Designing an antibody Fv against Yarrowia arsenate reductase

Target, arsenate reductase (glutathione/glutaredoxin) from Yarrowia: MMTTAISPTTLRTWMDGAKRVCVVDVRDDDYNQGGHIRGAVNFPSANFTKSFEDLVETSASAEAVVFHCQFSQVRGPQCARYYESKIKALDSFKGQEVCVLSGGFNSWYDEFACTKYIER

Starting Fv, with heavy (HC) and light (LC) chains each numbered sequentially: VH: QVQLQQSGAELARPGASVKLSCKASGYTFTDYDINWVKQRTGQGLEWIGEIIISMDFAYYNEKFKGKATLTADKSSSTAYMQLSSLTSEDSAVYFCTRVSLDTDRNTYSLEYWGQGTLVTVSA VL: QAVVTQESALTTSPGETVTLTCRSSTGAVTIAHYPNWVQEKPDHLFTGLIGGTSTRVPGVPARFSGSLIGDKAALTITGAQTEDEAIYFCALVYSAEFVFGGGTKLTVL

The predicted pose of the binder on its target:
Amino acid sequence: MMTTAISPTTLRTWMDGAKRVCVVDVRDDDYNQGGHIRGAVNFPSANFTKSFEDLVETSASAEAVVFHCQFSQVRGPQCARYYESKIKALDSFKGQEVCVLSGGFNSWYDEFACTKYIER
Amino acid sequence: QVQLQQSGAELARPGASVKLSCKASGYTFTDYDINWVKQRTGQGLEWIGEIIISMDFAYYNEKFKGKATLTADKSSSTAYMQLSSLTSEDSAVYFCTRVSLDTDRNTYSLEYWGQGTLVTVSA
Amino acid sequence: QAVVTQESALTTSPGETVTLTCRSSTGAVTIAHYPNWVQEKPDHLFTGLIGGTSTRVPGVPARFSGSLIGDKAALTITGAQTEDEAIYFCALVYSAEFVFGGGTKLTVL
Repeated sequence: MMTTAISPTTLRTWMDGAKRVCVVDVRDDDYNQGGHIRGAVNFPSANFTKSFEDLVETSASAEAVVFHCQFSQVRGPQCARYYESKIKALDSFKGQEVCVLSGGFNSWYDEFACTKYIER
Repeated sequence: QVQLQQSGAELARPGASVKLSCKASGYTFTDYDINWVKQRTGQGLEWIGEIIISMDFAYYNEKFKGKATLTADKSSSTAYMQLSSLTSEDSAVYFCTRVSLDTDRNTYSLEYWGQGTLVTVSA
Repeated sequence: QAVVTQESALTTSPGETVTLTCRSSTGAVTIAHYPNWVQEKPDHLFTGLIGGTSTRVPGVPARFSGSLIGDKAALTITGAQTEDEAIYFCALVYSAEFVFGGGTKLTVL
């Protein structure tokens, strides 16, 4: 379909369940300020197009790929659209959900600070 | 205030190319994407494609692959669309419009539009 | 290829409430299609009204509201005004691409 915004609660539910989820943190110099989402991989937005092939390899088995930056207003959505446009020609990625975490890491931190859902 | 100022009307012969411009002001150019839309006289709208300015990356409606080429110049805050191998079917008004995905508002919005550029291809 | 379908024309009167609809050939319209409503006035003056189901573009009058009704996206004008006479396009997002409906010509008499 297309890039879909999801809540921190929805992502947490996916992470605790059977759904294979790849969380892609596209923060740059601000990466890991306050930590990062448990199990997230960092593909900085500044070099995202150069790192795309590595991300394809990392996300190949995922049922959903969730992009975010600090607030998910600019970098997260842009990287998600780039990814979605590039993978839609790939048969092995058919049906993969491409999502953006609403509110970015800021909203995640507000919900899950001091829990196992944040790593340092 | 957000403005998208498009270049003036084009008169071209079949087989020629034209390059249309869309100068943005009133916002941070790289924070938003520019989409292009075609309107033939007395007909509806067709989405041509989008350029993700920050990534210098364009993708297109399949119908317009090979016809349209989207580029941008960050230093002048200007998006461009080149139409190649013109035919009478390309005679239309072409619009640029600014789009963003806003996860707080749950929007993917065609909110600001240029005034349009008329392209006339005389057969 | 998805097809987006709108009423070709509707007529209303000042002060009346009118609802325009937007149907997808692929099934029910959802929030994930990001239904957009765009107004075209003469000459080629396009203005975004709704950018995601029910979210108004800043500055758009409150008489314009967006919703999902059954399987369709809807634009409702509550208390139509003579300046609302225009062509209204719906656009739905499929795989990061917009697909426009044919437009609804609204006449306000």

All structures and binding effects here are computed predictions that only experiments could confirm.

1. Problem: Are tryptophan in place of HC Asp33, alanine in place of both HC Ser100 and HC Asp104, and asparagine in place of LC His33 likely to strengthen binding? Solution: No, they are probably neutral, and the starting design remains the parent. HC Trp33 in CDR-H1 packs against target Gln78 and Arg81, replacing a hydrogen bond and a salt bridge. HC Ala104 loses the bond to target Gln73, and the other two new residues make no lasting contact. Gains and losses may cancel.

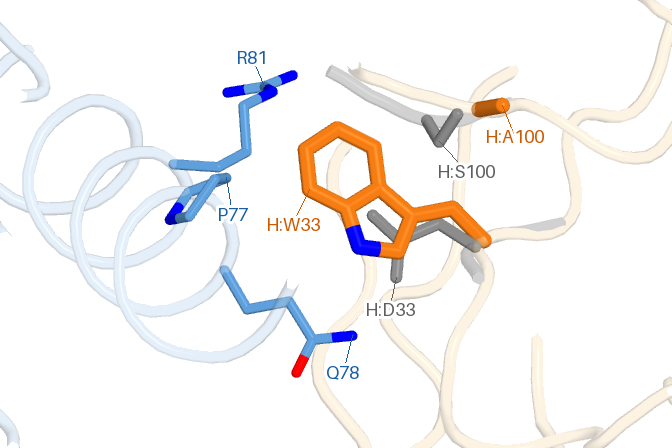
Tryptophan in place of HC Asp33 and alanine in place of HC Ser100, old side chains gray and new orange, with target Pro77, Gln78 and Arg81 blue. Each close-up shows one of several predicted models, with close polar atoms joined by dashes; only those that persist from model to model count as bonds in the text.

2. Problem: How would leucine in place of HC Ser54 change engagement with the target? Solution: It is predicted to weaken engagement greatly. This CDR-H2 serine hydrogen-bonds to target Gln78, whereas the mutant cannot be placed reliably. Leucine lacks the hydroxyl and may be too bulky here.

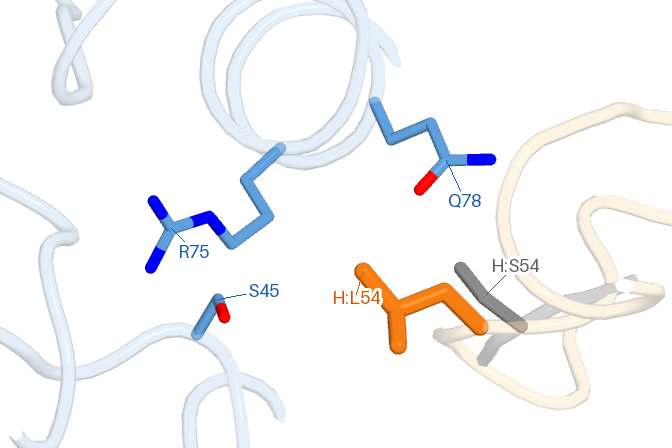
Leucine in place of HC Ser54, with target Ser45, Arg75 and Gln78.

3. Problem: Does a mutant with tyrosine in place of HC Asp33, proline in place of HC Ile53, leucine in place of HC Ser100 and arginine in place of HC Asp104 bind more tightly than the parent? Solution: No, predicted binding is weaker. HC Tyr33 trades polar bonds with target Gln78 and Arg81 for packing, and HC Arg104 only grazes the target, losing the bond to its Gln73. HC Pro53 and HC Leu100 make no stable contact, while HC Ile52 leaves target Tyr82. No single edit can be blamed.

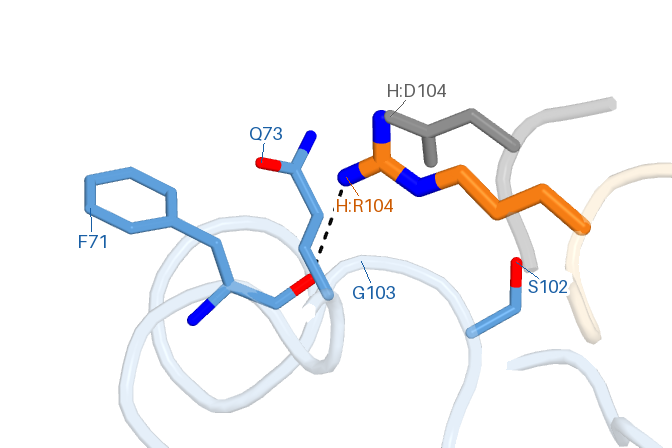
Arginine in place of HC Asp104, with target Phe71, Gln73, Ser102 and Gly103.

4. Problem: Is tryptophan in place of LC Ser95 likely to strengthen binding? Solution: No, it probably weakens it. The CDR-L3 serine hydrogen-bonds to the backbone of target Met1; tryptophan instead lies against target Met1, Glu84 and Lys88. A large ring among charged side chains may be poor compensation for that bond.

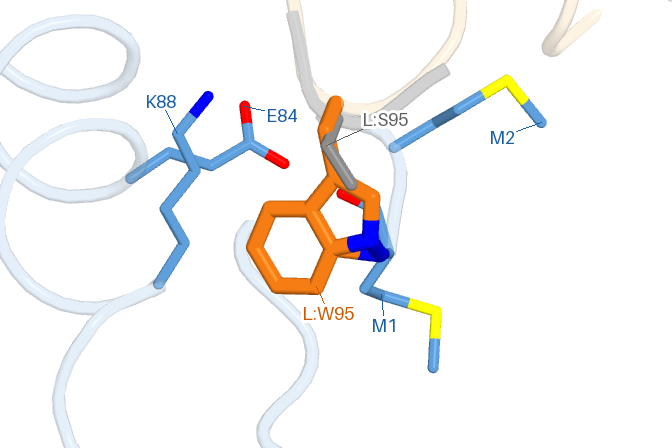
Tryptophan in place of LC Ser95, with target Met1, Met2, Glu84 and Lys88.

5. Problem: How would histidine in place of HC Ser100 change engagement? Solution: It strengthens predicted engagement, and this mutant becomes the parent. The CDR-H3 serine has no consistent partner, but histidine hydrogen-bonds to the backbone of target Gln73, plausibly because it combines reach with polarity. HC Tyr108 also gains a bond to target Arg81, while HC Asp33 loses its bond to target Gln78.

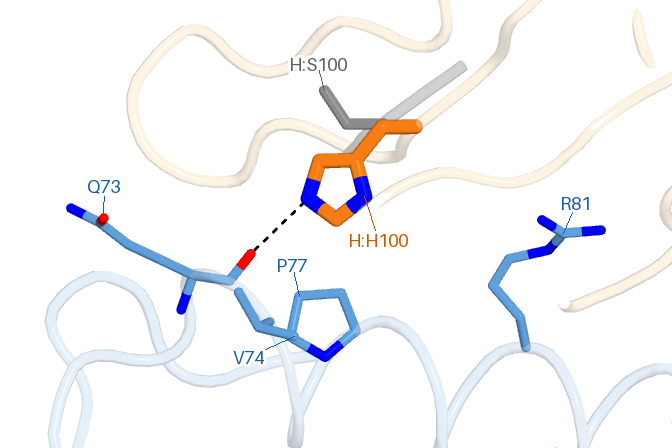
Histidine in place of HC Ser100, with target Gln73, Val74, Pro77 and Arg81.

6. Problem: Does the mutant with phenylalanine in place of LC Tyr34 bind more tightly than the parent? Solution: No, binding is expected to be weaker. The CDR-L1 ring still rests on target Met2, but the hydrogen bond to the backbone of target Thr3 disappears, suggesting that the hydroxyl matters.

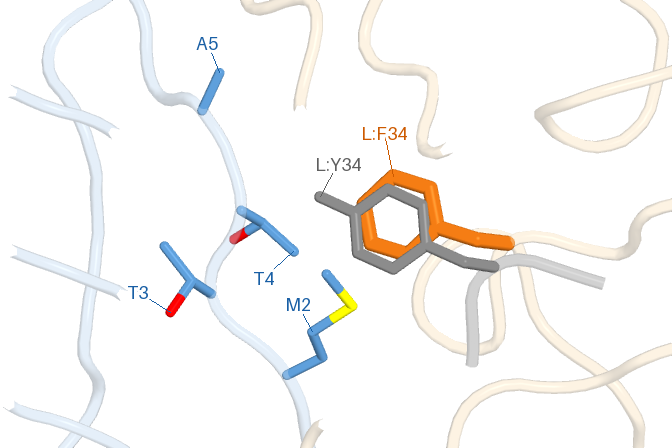
Phenylalanine in place of LC Tyr34, with target Met2 through Ala5.

7. Problem: Are alanine in place of HC Met55 and phenylalanine in place of HC Leu101 likely to strengthen binding? Solution: No, they probably weaken it severely, and no dependable bound structure emerges. In the parent, HC Met55 nestles against target Phe48, Gln78, Cys79 and Tyr82, and HC Leu101 meets target Thr3 and Pro77. Alanine would presumably leave the largely hydrophobic first patch unfilled, but the two effects are not separated.

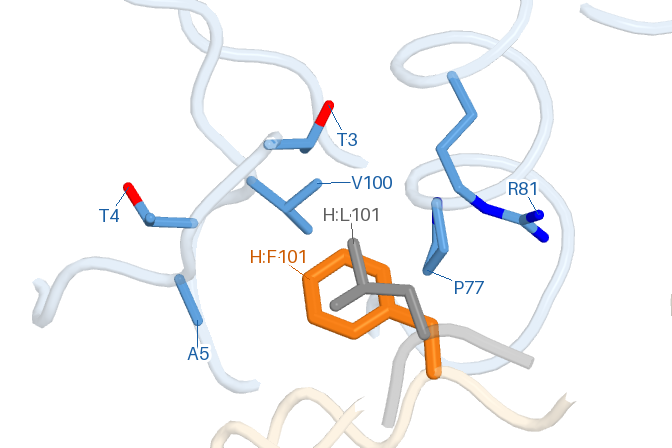
Phenylalanine in place of HC Leu101, with target Thr3, Thr4, Pro77 and Val100.

8. Problem: How would tryptophan in place of LC Phe98 change engagement? Solution: It leaves predicted engagement essentially unchanged and is not kept. The larger CDR-L3 ring newly reaches target Met2, and HC Asn106 and HC Tyr108 gain bonds to the target backbone. However, HC Leu101 leaves target Thr3 and HC Tyr108 loses its bond to target Arg81, perhaps offsetting the gains.

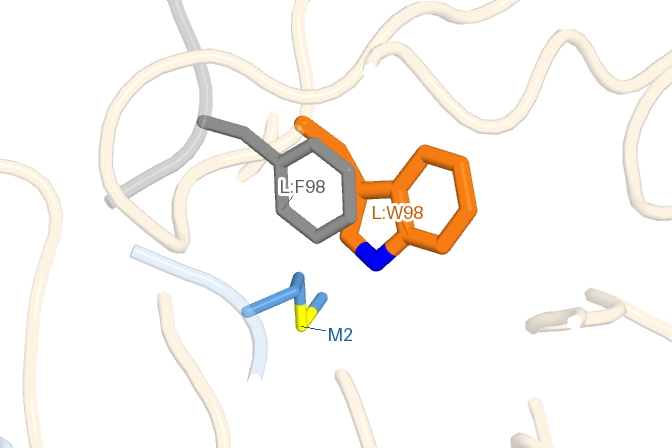
Tryptophan in place of LC Phe98, with target Met2.

9. Problem: Does the mutant with serine in place of HC Asp104 bind more tightly than the parent? Solution: Yes, it is predicted to, and it becomes the parent. Serine gives up the hydrogen bond to target Gln73 without finding another partner, while LC His33 and LC Val93 gain contacts with target Met1. The local contacts do not explain the improvement; possibly the aspartate costs more to desolvate than its bond repays.

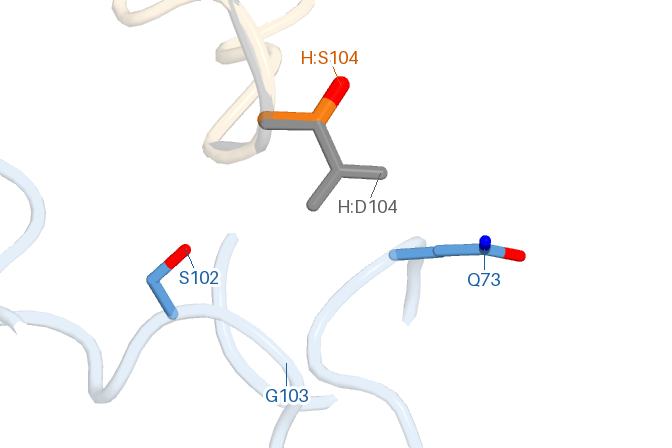
Serine in place of HC Asp104, with target Gln73, Ser102 and Gly103.

10. Problem: Is isoleucine in place of LC Ala32 likely to strengthen binding? Solution: No, it probably weakens it sharply. The CDR-L1 alanine touches target Met1 and shares a backbone hydrogen bond with target Met2. Isoleucine, branched near its backbone, may crowd this pairing, though the mutant's placement is too uncertain to tell.

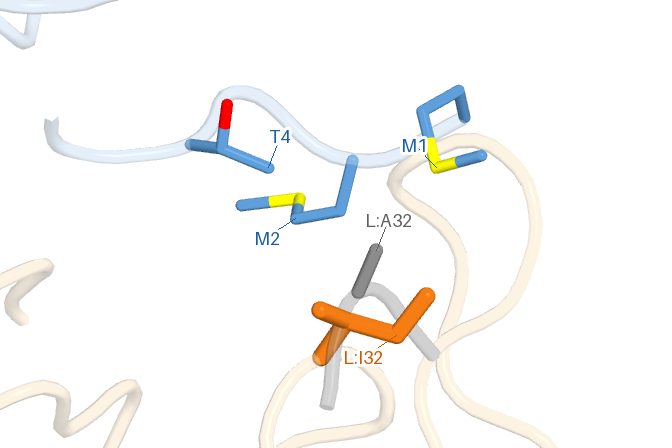
Isoleucine in place of LC Ala32, with target Met1, Met2 and Thr4.

11. Problem: How would tyrosine in place of HC Glu50, with isoleucine in place of each of HC Tyr32, HC Phe57 and HC Leu101, change engagement? Solution: They weaken computed engagement greatly, leaving no trustworthy binding geometry. Tyrosine cannot reproduce the salt bridge from HC Glu50 to target Arg81. The edits also alter the side chains covering target Tyr82 and Lys86 (HC Phe57) and Thr3 and Pro77 (HC Leu101), whereas HC Tyr32 only brushes target Gln78. Any of these could contribute.

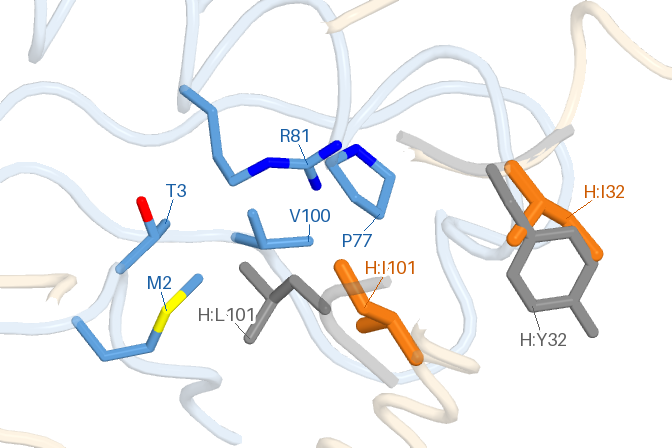
Isoleucine in place of HC Leu101 and HC Tyr32, with target Thr3, Pro77 and Arg81.

12. Problem: Does a mutant with phenylalanine in place of both HC Asp33 and HC Leu101, serine in place of HC Thr103 and glycine in place of LC Ala96 bind more tightly than the parent? Solution: Yes, modelled binding is tighter, and all four edits carry forward. HC Phe33 packs against target Gln78 and Arg81, where the aspartate now hardly engages. HC Phe101 keeps target Pro77 and exchanges Thr3 for Thr4 and Val100. HC Ser103 retains the bond to target Ser72 and adds one to Ser102, but loses packing against Ala5 and Val100. LC Gly96 replaces glancing contacts with a backbone bond to target Arg81. Together these appear to outweigh the losses, which include the bond from HC His100 to target Gln73. Since HC Phe101 is tolerated here, losing HC Met55 is the likelier fault in mutant 7.

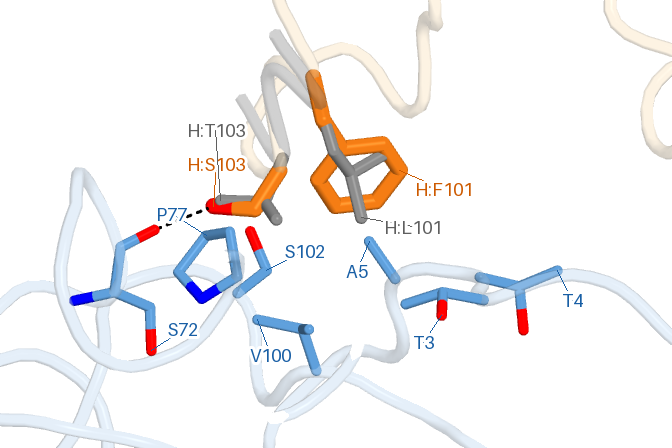
Serine in place of HC Thr103 and phenylalanine in place of HC Leu101, with target Thr4, Ser72, Pro77, Val100 and Ser102.

13. Problem: Are threonine in place of HC Ser103 and arginine in place of LC Ala32 likely to strengthen binding? Solution: Yes, they are expected to, and this mutant becomes the parent. Threonine keeps both hydrogen bonds and, with its extra methyl, regains target Val100. LC Ala32 now only skims target Met2, whereas arginine bonds to that residue's backbone and lies against target Thr4; its flexible stem may fit where isoleucine's branch does not. LC Tyr34 shifts its bond from target Thr3 to Thr4, and HC Tyr108 and HC Asn106 gain bonds to those residues, respectively. Neither edit is tested alone.

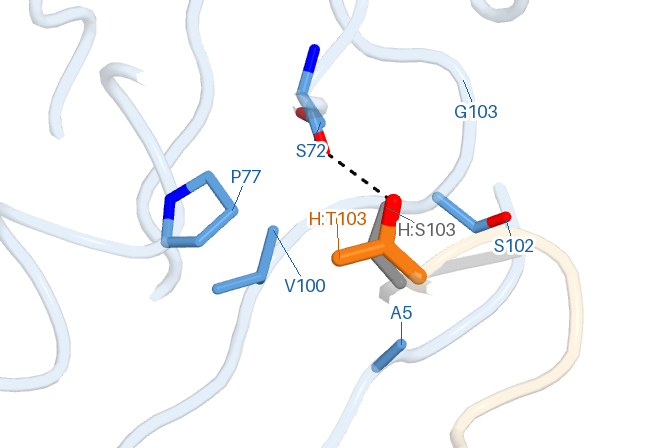
Threonine in place of HC Ser103, with target Ser72, Val100 and Ser102.

14. Problem: How would leucine in place of HC Phe101 and phenylalanine in place of HC Tyr108 change engagement? Solution: They are predicted to weaken it. Leucine keeps target Pro77 but loses Thr3, Thr4 and Ala5. HC Phe108 still meets target Met2 but lacks the hydroxyl that bonds to the Thr3 backbone. HC Asn106 also loses its bonds to this stretch, suggesting a looser hold on the target's N-terminus.

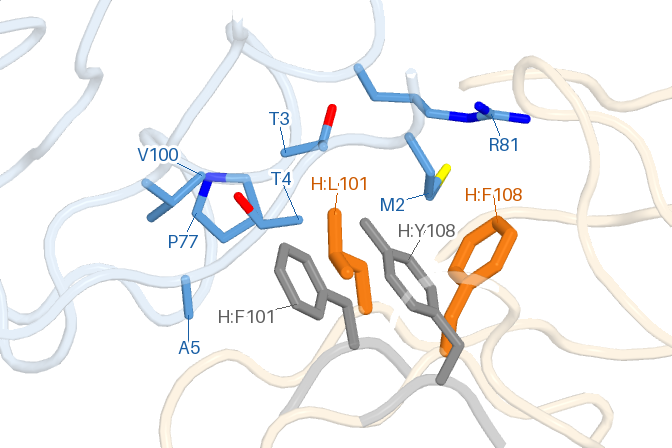
Leucine in place of HC Phe101 and phenylalanine in place of HC Tyr108, with target Met2 through Ala5 and Pro77.

15. Problem: Does a mutant with valine in place of HC Ile52 and tyrosine in place of LC Gly96 bind more tightly than the parent? Solution: No, computed binding is weaker. The shorter valine loses target Tyr82. Tyrosine packs against target Met1, Met2, Glu84 and Lys88 and bonds to the Met1 backbone, but forfeits glycine's bond to target Arg81. HC Phe33 and HC Met55 also lose some packing, so the added bulk may displace the interface, though either edit could be responsible.

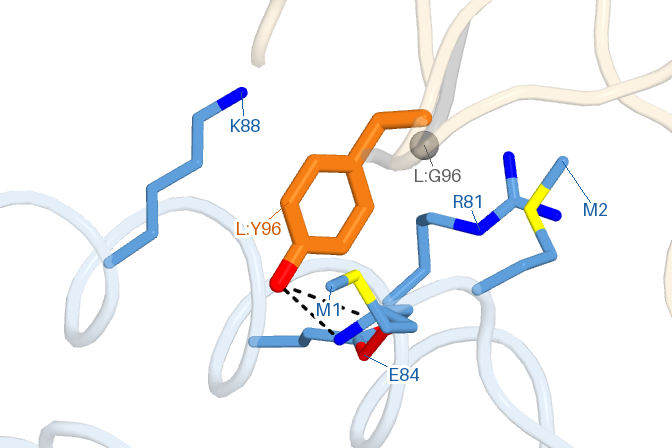
Tyrosine in place of LC Gly96, with target Met1, Met2, Arg81, Glu84 and Lys88.

The best design is mutant 13, predicted to bind far better than the start, with a confidently modelled interface: VH: QVQLQQSGAELARPGASVKLSCKASGYTFTDYFINWVKQRTGQGLEWIGEIIISMDFAYYNEKFKGKATLTADKSSSTAYMQLSSLTSEDSAVYFCTRVHFDTSRNTYSLEYWGQGTLVTVSA VL: QAVVTQESALTTSPGETVTLTCRSSTGAVTIRHYPNWVQEKPDHLFTGLIGGTSTRVPGVPARFSGSLIGDKAALTITGAQTEDEAIYFCALVYSGEFVFGGGTKLTVL

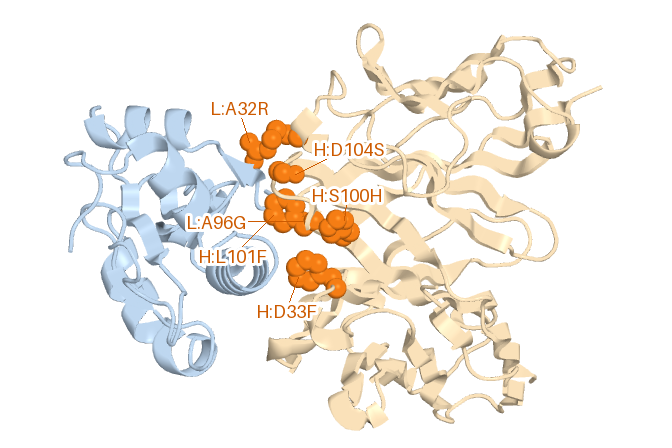
The final complex, target pale blue and binder pale orange, with side chains that differ from the start as orange spheres.

This design differs from the start by HC Phe33, His100, Phe101 and Ser104, and LC Arg32 and Gly96. Along the target helix bearing Gln78, Arg81 and Tyr82, the predictions favor hydrophobic packing from HC Phe33, Ile52, Met55 and Phe57, supported by a small hydroxyl at HC Ser54 and an acid at HC Glu50. At the target's N-terminus they favor aromatic rings and hydrogen-bonding groups, supplied by HC Phe101, Asn106 and Tyr108 and LC Arg32 and Tyr34. Elsewhere in CDR-H3, HC His100 and the small, neutral HC Ser104 each help as single edits, while support for HC Thr103 and the other retained edits comes from combinations.

The predictions disfavor leucine at HC 54, isoleucine at LC 32, tryptophan at LC 95 and removing the hydroxyl of LC Tyr34. Less certainly, they also discourage shortening HC Ile52 or Met55, losing the charge of HC Glu50 and putting a large ring at LC 96.